Target, a YbjN domain-containing protein from an Actinomycetales bacterium: MLAQPVTPLTPSRLLTALGVLAPEVHSSPQGNHLIEIDGELVRIEHRPDRPFALTASTRWRRRLPVDHSSAVREFADESNRDLPPTRTSISVTDSGHLEVQVSLTHLVIGGVSDNQLAGWIGRGTNALLTQLGRLDRRFPEPAPLEDT

Starting minibinder: HEDDEEDEEHERKLFLEVLNEMIKVLENVLKELKANPNASKELIDKIKKLLKRVKELLEKVKKGEDNEEVEKELVKLNIQIAEIMAEAAKQQQ

The two are predicted to dock like this:
């Protein structure tokens, strides 16, 4: 088809590409964009203080107590080693729960064409959702308990 | 804490990937400009100097240079690479 120019990524180009992918884009002045894909909130970020990288991330909905830390960390380590390109990372909240984030980074040093940008965002969001599915299967919701 | 060390290791790996990509980009544009008889010798020399700086930072990262200092230098290099790519694109037309 038509050859598209490879040019530096700009805030307006990123916003345009997100608008094609998602019906609503919620943006901050700091270059964070939120979109919703299949019921999952995905953050797309191109930071002014890290201009060489375009990052997509999402947070796993469950928050496990910190006594699951060893199992979740082992899962994350195996996934990060064996199933690139996503990175699964863990943090501990002030309330003593595990928060799990899945992220993906693209390098945009020489620039990016519009087709490359759209493709990376689409494939990136699909990769994030796939990893959330793996988390769900590895750490399934327990059956509800009733006090009767 | 293993979380903090794992995050620093991952960020270092990212910075190594960025530096390797910077080298690839600069070597490609340098190759293209050397094949162009209208290319500026001054631009070619600028790219060679920038490539040397990128390779030097790569070696510092391999030796454990602090991630915050590396990131500051990466931002500077990225700006200079963008300027060089724009200048090179004008000479390739």
């Amino acid at each position: 088809m038509l050859a598209q120019p490879v040019t530096p990524l700009t805030p307006s180009r990123l916003l345009t590409a997100l608008g094609v992918l998602a019906p609503e884009v919620h943006s901050s002045p700091q270059g964070n964009h939120l979109i919703e894909i299949d019921g999952e909130l995905v953050r797309i970020e191109h930071r002014p203080d890290r201009p060489f990288a375009l990052t997509a991330s999402t947070r796993w909905r469950r928050r496990l107590p910190v006594d699951h830390s060893s199992a979740v960390r082992e899962f994350a380590d195996e996934s990060n080693r064996d199933l690139p390109p996503t990175r699964t990372s863990i943090s501990v909240t002030d309330s003593g729960h595990l928060e799990v984030q899945v992220s993906l980074t693209h390098l945009v040093i020489g620039g990016v064409s519009d087709n490359q940008l759209a493709g990376w965002i689409g494939r990136g969001t699909n990769a994030l959702l796939t990893q959330l599915g793996r988390l769900d299967r590895r750490f399934p919701e327990p059956a509800p308990l009733e006090d009767t | 804490h293993e979380d903090d060390e794992e995050d620093e290791e991952h960020e270092r790996k990212l910075f190594l990937e960025v530096l390797n990509e910077m080298i690839k980009v600069l070597e490609n544009v340098l190759k293209e400009l050397k094949a162009n008889p209208n290319a500026s010798k001054e631009l070619i020399d600028k790219i060679k100097k920038l490539l040397k700086r990128v390779k030097e930072l790569l070696e510092k990262v391999k030796k454990g240079e602090d991630n915050e200092e590396v990131e500051k230098e990466l931002v500077k290099l990225n700006i200079q690479i963008a300027e060089i790519m724009a200048e090179a694109a004008k000479q390739q037309q």

All structures and mutation effects described here were computed predictions, not measurements.

## Mutant 1: D3Q+L74K

D3Q+L74K was expected to weaken binding greatly, so the starting design remained the running best. In binder helix 1, Q3 gave up the salt bridge to target R73. In helix 3, K74 still lay against target F52, but binder E71 lost its salt bridge to target R50. Placing a charge beside an aromatic ring and near an arginine may have been costly, though neither mutation was tested alone.

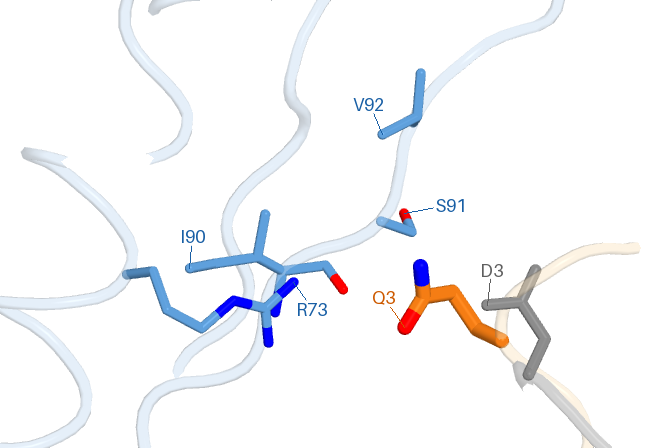
D3Q near target R73, I90, S91 and V92, with the old binder laid onto the new pose, the old side chain gray, the new one orange and target residues blue. Only one of the repeated predictions is pictured each time, with dashes for its possible hydrogen bonds; some don't hold up in repeat predictions, and the text doesn't count them.

## Mutant 2: F15Y+L74R

With F15Y+L74R, the binder fell far short of the running best in predicted binding. Binder F15 had rested on target R50, and L74 on target F52. The mutant could not be placed reliably, so the contacts offered no explanation, although both mutations made hydrophobic interface positions more polar.

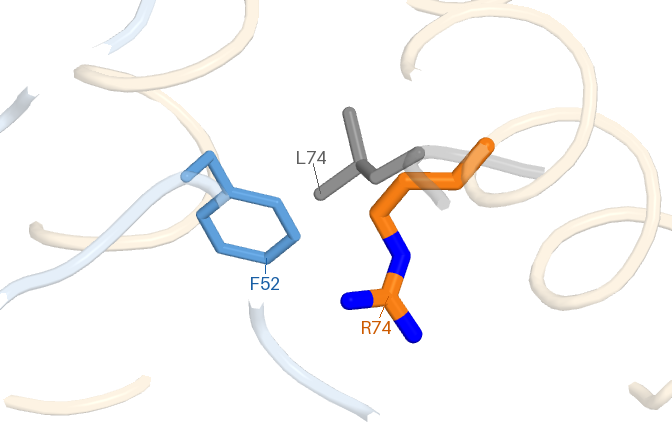
L74R beside target F52, with the mutant laid onto the earlier design's pose.

## Mutant 3: D7E+N78S

D7E+N78S was modelled as affinity-enhancing and became the running best. Binder E7 kept the salt bridge to target R87 with a longer side chain. Binder N78 had packed against target F52, whereas the smaller S78 only grazed it and P51. Either better reach or less crowding could have accounted for the gain.

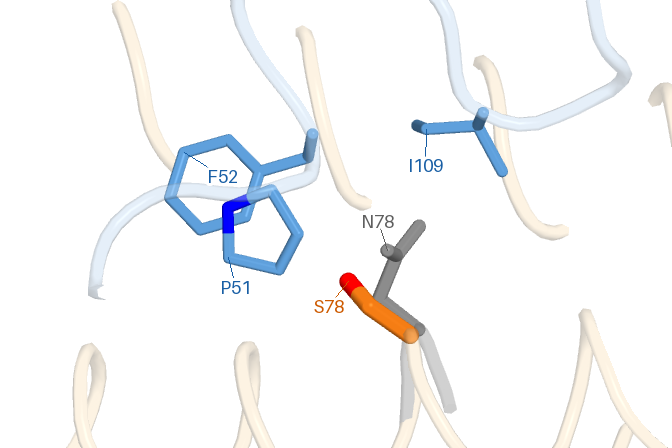
N78S with target P51, F52 and I109.

## Mutant 4: M22L

M22L was predicted to weaken binding sharply and was dropped. Both side chains at this helix 1 position contacted target I109, so no lost contact explained the result. Flexible, unbranched methionine may have fitted that surface in a way that branched leucine could not.

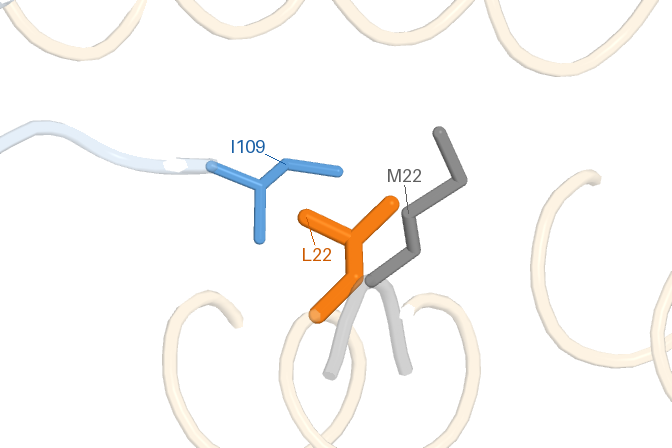
M22L against target I109.

## Mutant 5: E17I+E21K

The E17I+E21K binder was computed to underperform the running best by a wide margin. Binder position 17 only brushed target L107 before and after. E21 had lain across target L107 and I109, while K21 kept only I109. Elsewhere, binder M85 reached target G110 and binder E6 was no longer close to the like charge of target D77. Those apparent benefits were perhaps outweighed by the lost packing or the more positive helix surface.

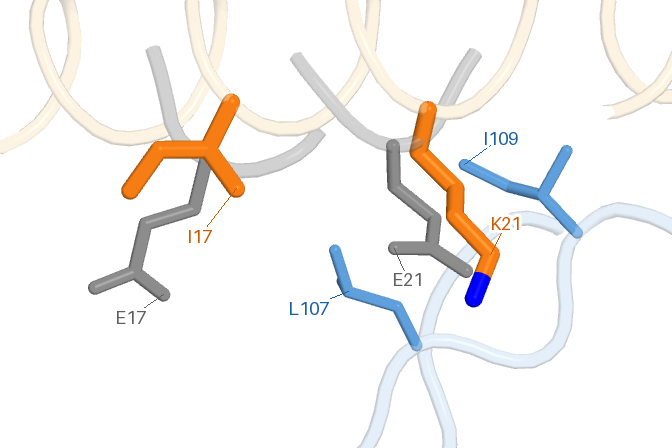
E17I+E21K with target L107 and I109.

## Mutant 6: E7Y+E71Q

E7Y+E71Q was roughly affinity-neutral in the prediction and was not carried forward. Binder Y7 lost the salt bridge to target R87 and scarcely reached target R50. Q71 replaced a salt bridge to target R50 with hydrogen bonds to that residue and the target D49 backbone, while binder V75 gained contact with D49. The new interactions may have offset the lost charge pairs.

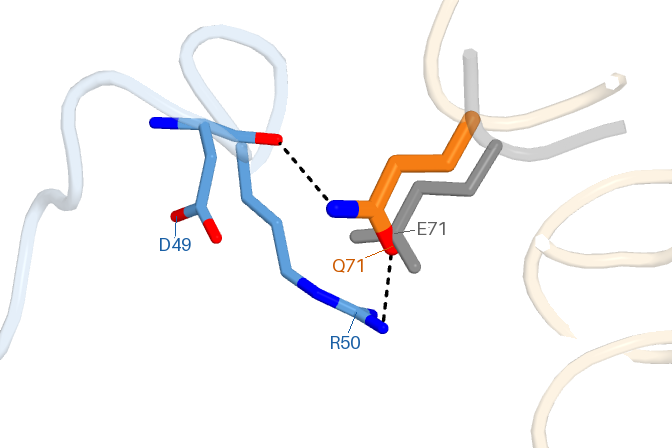
E71Q with target D49 and R50.

## Mutant 7: A82N

A82N was expected to improve binding and joined the running best. In binder helix 3, A82 had made no consistent target contact. N82 packed against target P8 and hydrogen-bonded to the backbone of target G110, while binder S78 and M85 settled against target F52 and G110, respectively. Glycine leaves its backbone accessible, which probably made this loop a good partner for a short amide.

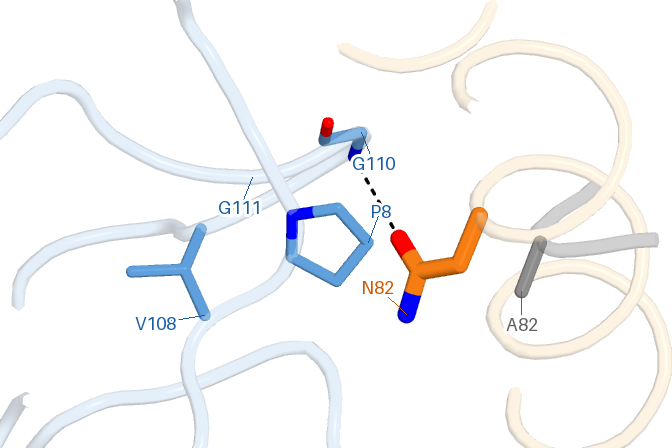
A82N with target P8, V108, G110 and G111.

## Mutant 8: M22L

Assessed on the updated design, M22L again left predicted binding far below the running best. L22 still touched target I109, and binder V18 gained contact with it, but binder V25 and I81 lost theirs. This suggested that a seemingly conservative change of shape had disturbed the whole hydrophobic cluster around that target residue.

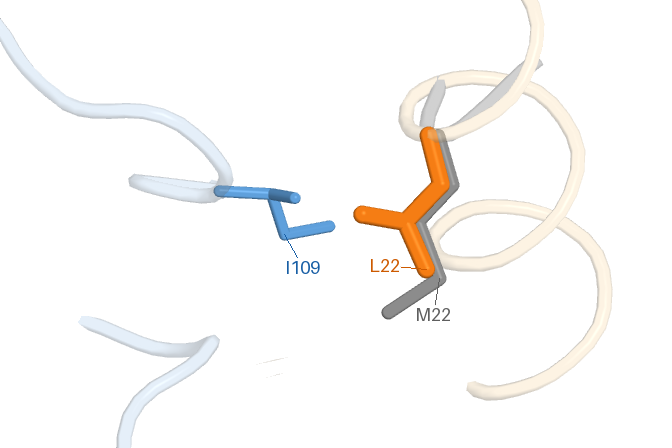
M22L beside target I109.

## Mutant 9: E6A+L14V

E6A+L14V was modelled as affinity-reducing and was discarded. A6 removed a binder negative charge near target D77 but made only glancing contact with target R87. Binder L14 had skimmed target R50, T105 and L107, while the shorter V14 had no stable contact. These small changes did not clearly explain the loss, though valine's lower helix propensity may have contributed.

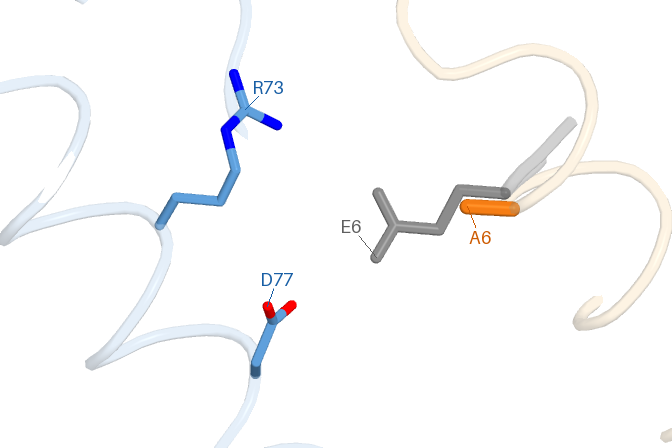
E6A with target R73 and D77.

## Mutant 10: V75A+M85V

V75A+M85V was predicted to strengthen binding, and both mutations were carried forward. The helix 3 positions kept their partners, A75 on target P51 and V85 on target G110. Smaller side chains may have let the helix sit more comfortably against these loops, but the contacts did not reveal which mutation helped.

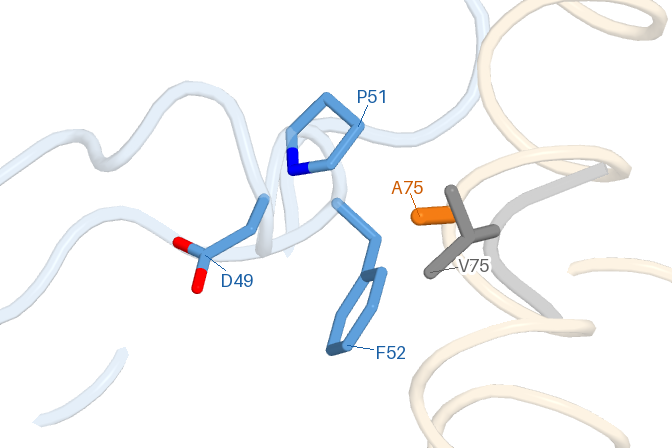
V75A with target D49, P51 and F52.

## Mutant 11: D3M+L74A

The D3M+L74A binder was computed to perform much like the running best, which stayed unchanged. M3 exchanged the salt bridge to target R73 for packing against target I90 and S91. A74 still contacted target F52, although binder F15 came away from target R50. A small nonpolar residue therefore seemed tolerable at binder position 74, at least alongside M3.

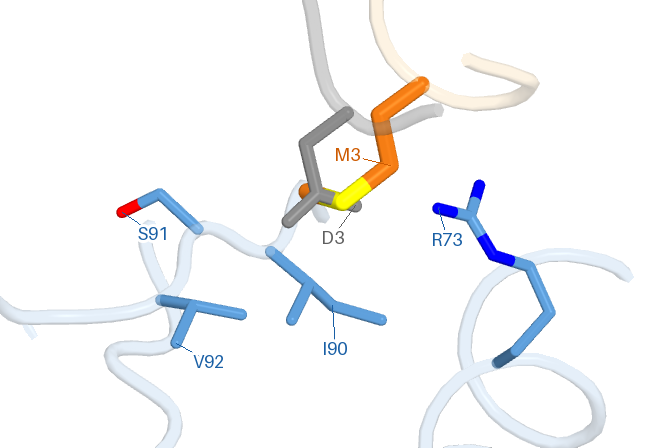
D3M with target R73, I90, S91 and V92.

## Mutant 12: L74K+S78N

L74K+S78N was a strongly affinity-reducing change in the prediction. Binder L74 and S78 had both leaned on target F52, and the mutant had no dependable bound arrangement. Lysine at position 74 had also accompanied the large loss in mutant 1, making it a likely cause, though restoring N78 may have added to the damage.

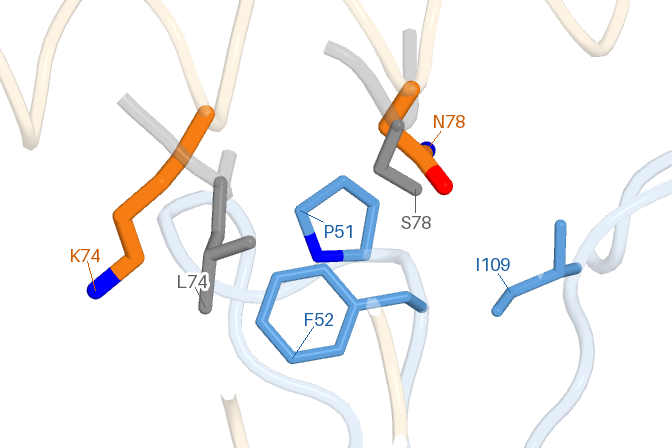
L74K+S78N with target P51, F52 and I109.

## Mutant 13: E71W+V85Q

E71W+V85Q was expected to weaken binding substantially and was not kept. Binder E71 had formed salt bridges with target R47 and R50, whereas W71 simply lay against target R50 and F52. Q85 stayed on target G110. Binder S78 gained a hydrogen bond to the target F52 backbone, but binder E11 and F15 lost target R50, and binder A75 lost target P51. The bulky indole plausibly disrupted the fit along this loop, since removing the charge with Q71 had been tolerated in mutant 6.

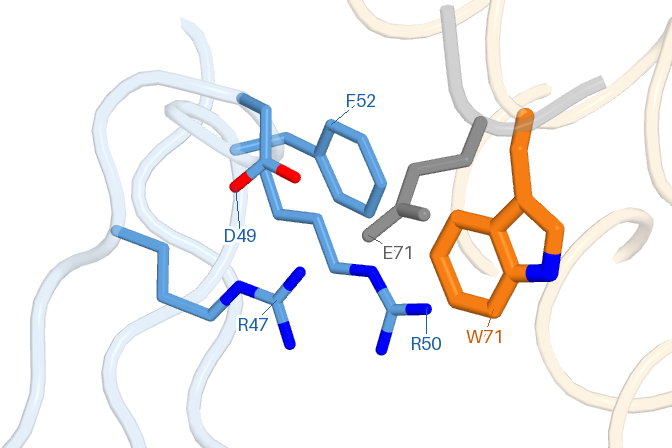
E71W with target R47, D49, R50 and F52.

## Mutant 14: F15L+L74F

With F15L+L74F, the binder trailed far behind the running best in predicted binding. Binder F15 had covered target R50 and F52, and L74 had also met target F52. No trustworthy pose emerged to explain the loss. Since the swap preserved overall composition, side-chain shape at each position probably mattered more than total hydrophobicity.

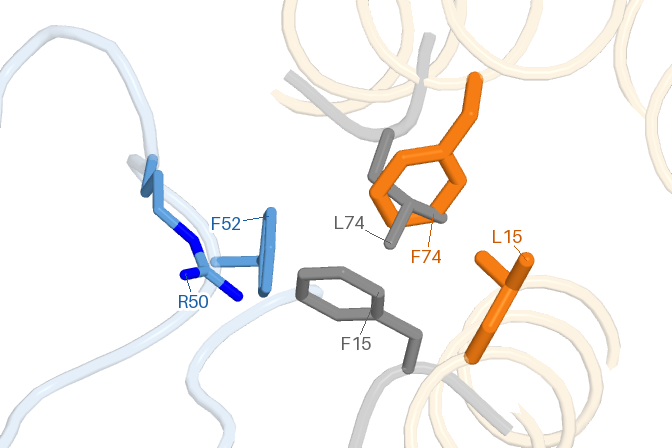
F15L+L74F with target R50 and F52.

## Mutant 15: L14Q+L74N

L14Q+L74N was modelled as greatly reducing affinity and was set aside. Polar amides replaced binder L14, at the fringe of target R50, T105 and L107, and binder L74, against target F52. The mutant's placement was too uncertain to assign new contacts, but the loss was consistent with a need for nonpolar surface there.

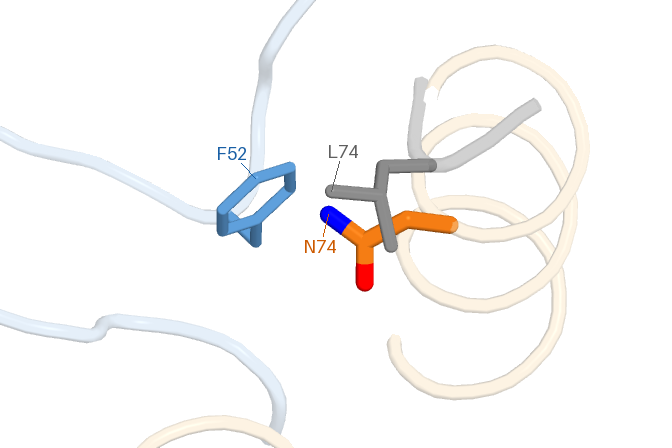
L74N beside target F52.

## The final design and the target's preferences

The overall best was mutant 10: HEDDEEEEEHERKLFLEVLNEMIKVLENVLKELKANPNASKELIDKIKKLLKRVKELLEKVKKGEDNEEVEKELAKLSIQINEIVAEAAKQQQ

It carried D7E+V75A+N78S+A82N+M85V and was predicted to bind far better than the starting design, with a confidently modelled interface.

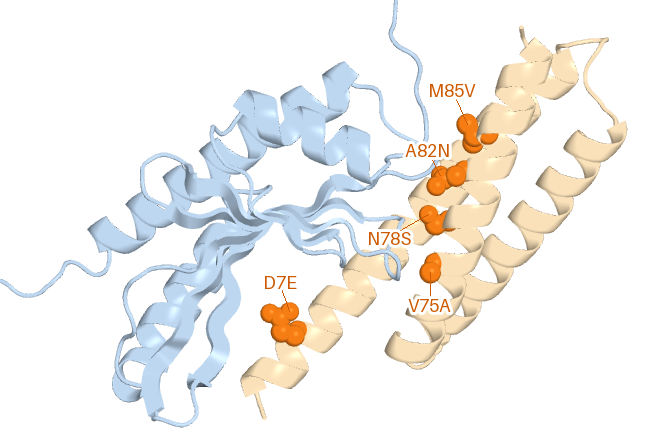
The final complex, with the target pale blue, the binder pale orange and side chains that differ from the start as orange spheres.

The predictions favored a closely fitted, mostly nonpolar center. Binder F15, V18 and L74 met target F52, while binder V18, E21, M22, V25 and I81 together covered target L107 and I109. Methionine was clearly preferred to leucine at position 22. Along helix 3, the best-isolated gain came from N82, whose amide reached the target G110 backbone. The smaller A75, S78 and V85 were also favored, though each arrived in a pair.

Around that center, acidic binder residues faced target arginines: D3 and E6 paired with R73, E7 with R87, E11 with R50, and E71 with R47 and R50. The charges at binder positions 3, 7 and 71 appeared replaceable when other contacts formed.

Besides M22L, the predictions argued against charged, polar or aromatic residues at binder position 74, where leucine or alanine was tolerated. That evidence came only from double mutants, as did the more tentative cases against replacing binder L14 or F15, reversing the charge of E21, or putting a bulky ring at position 71.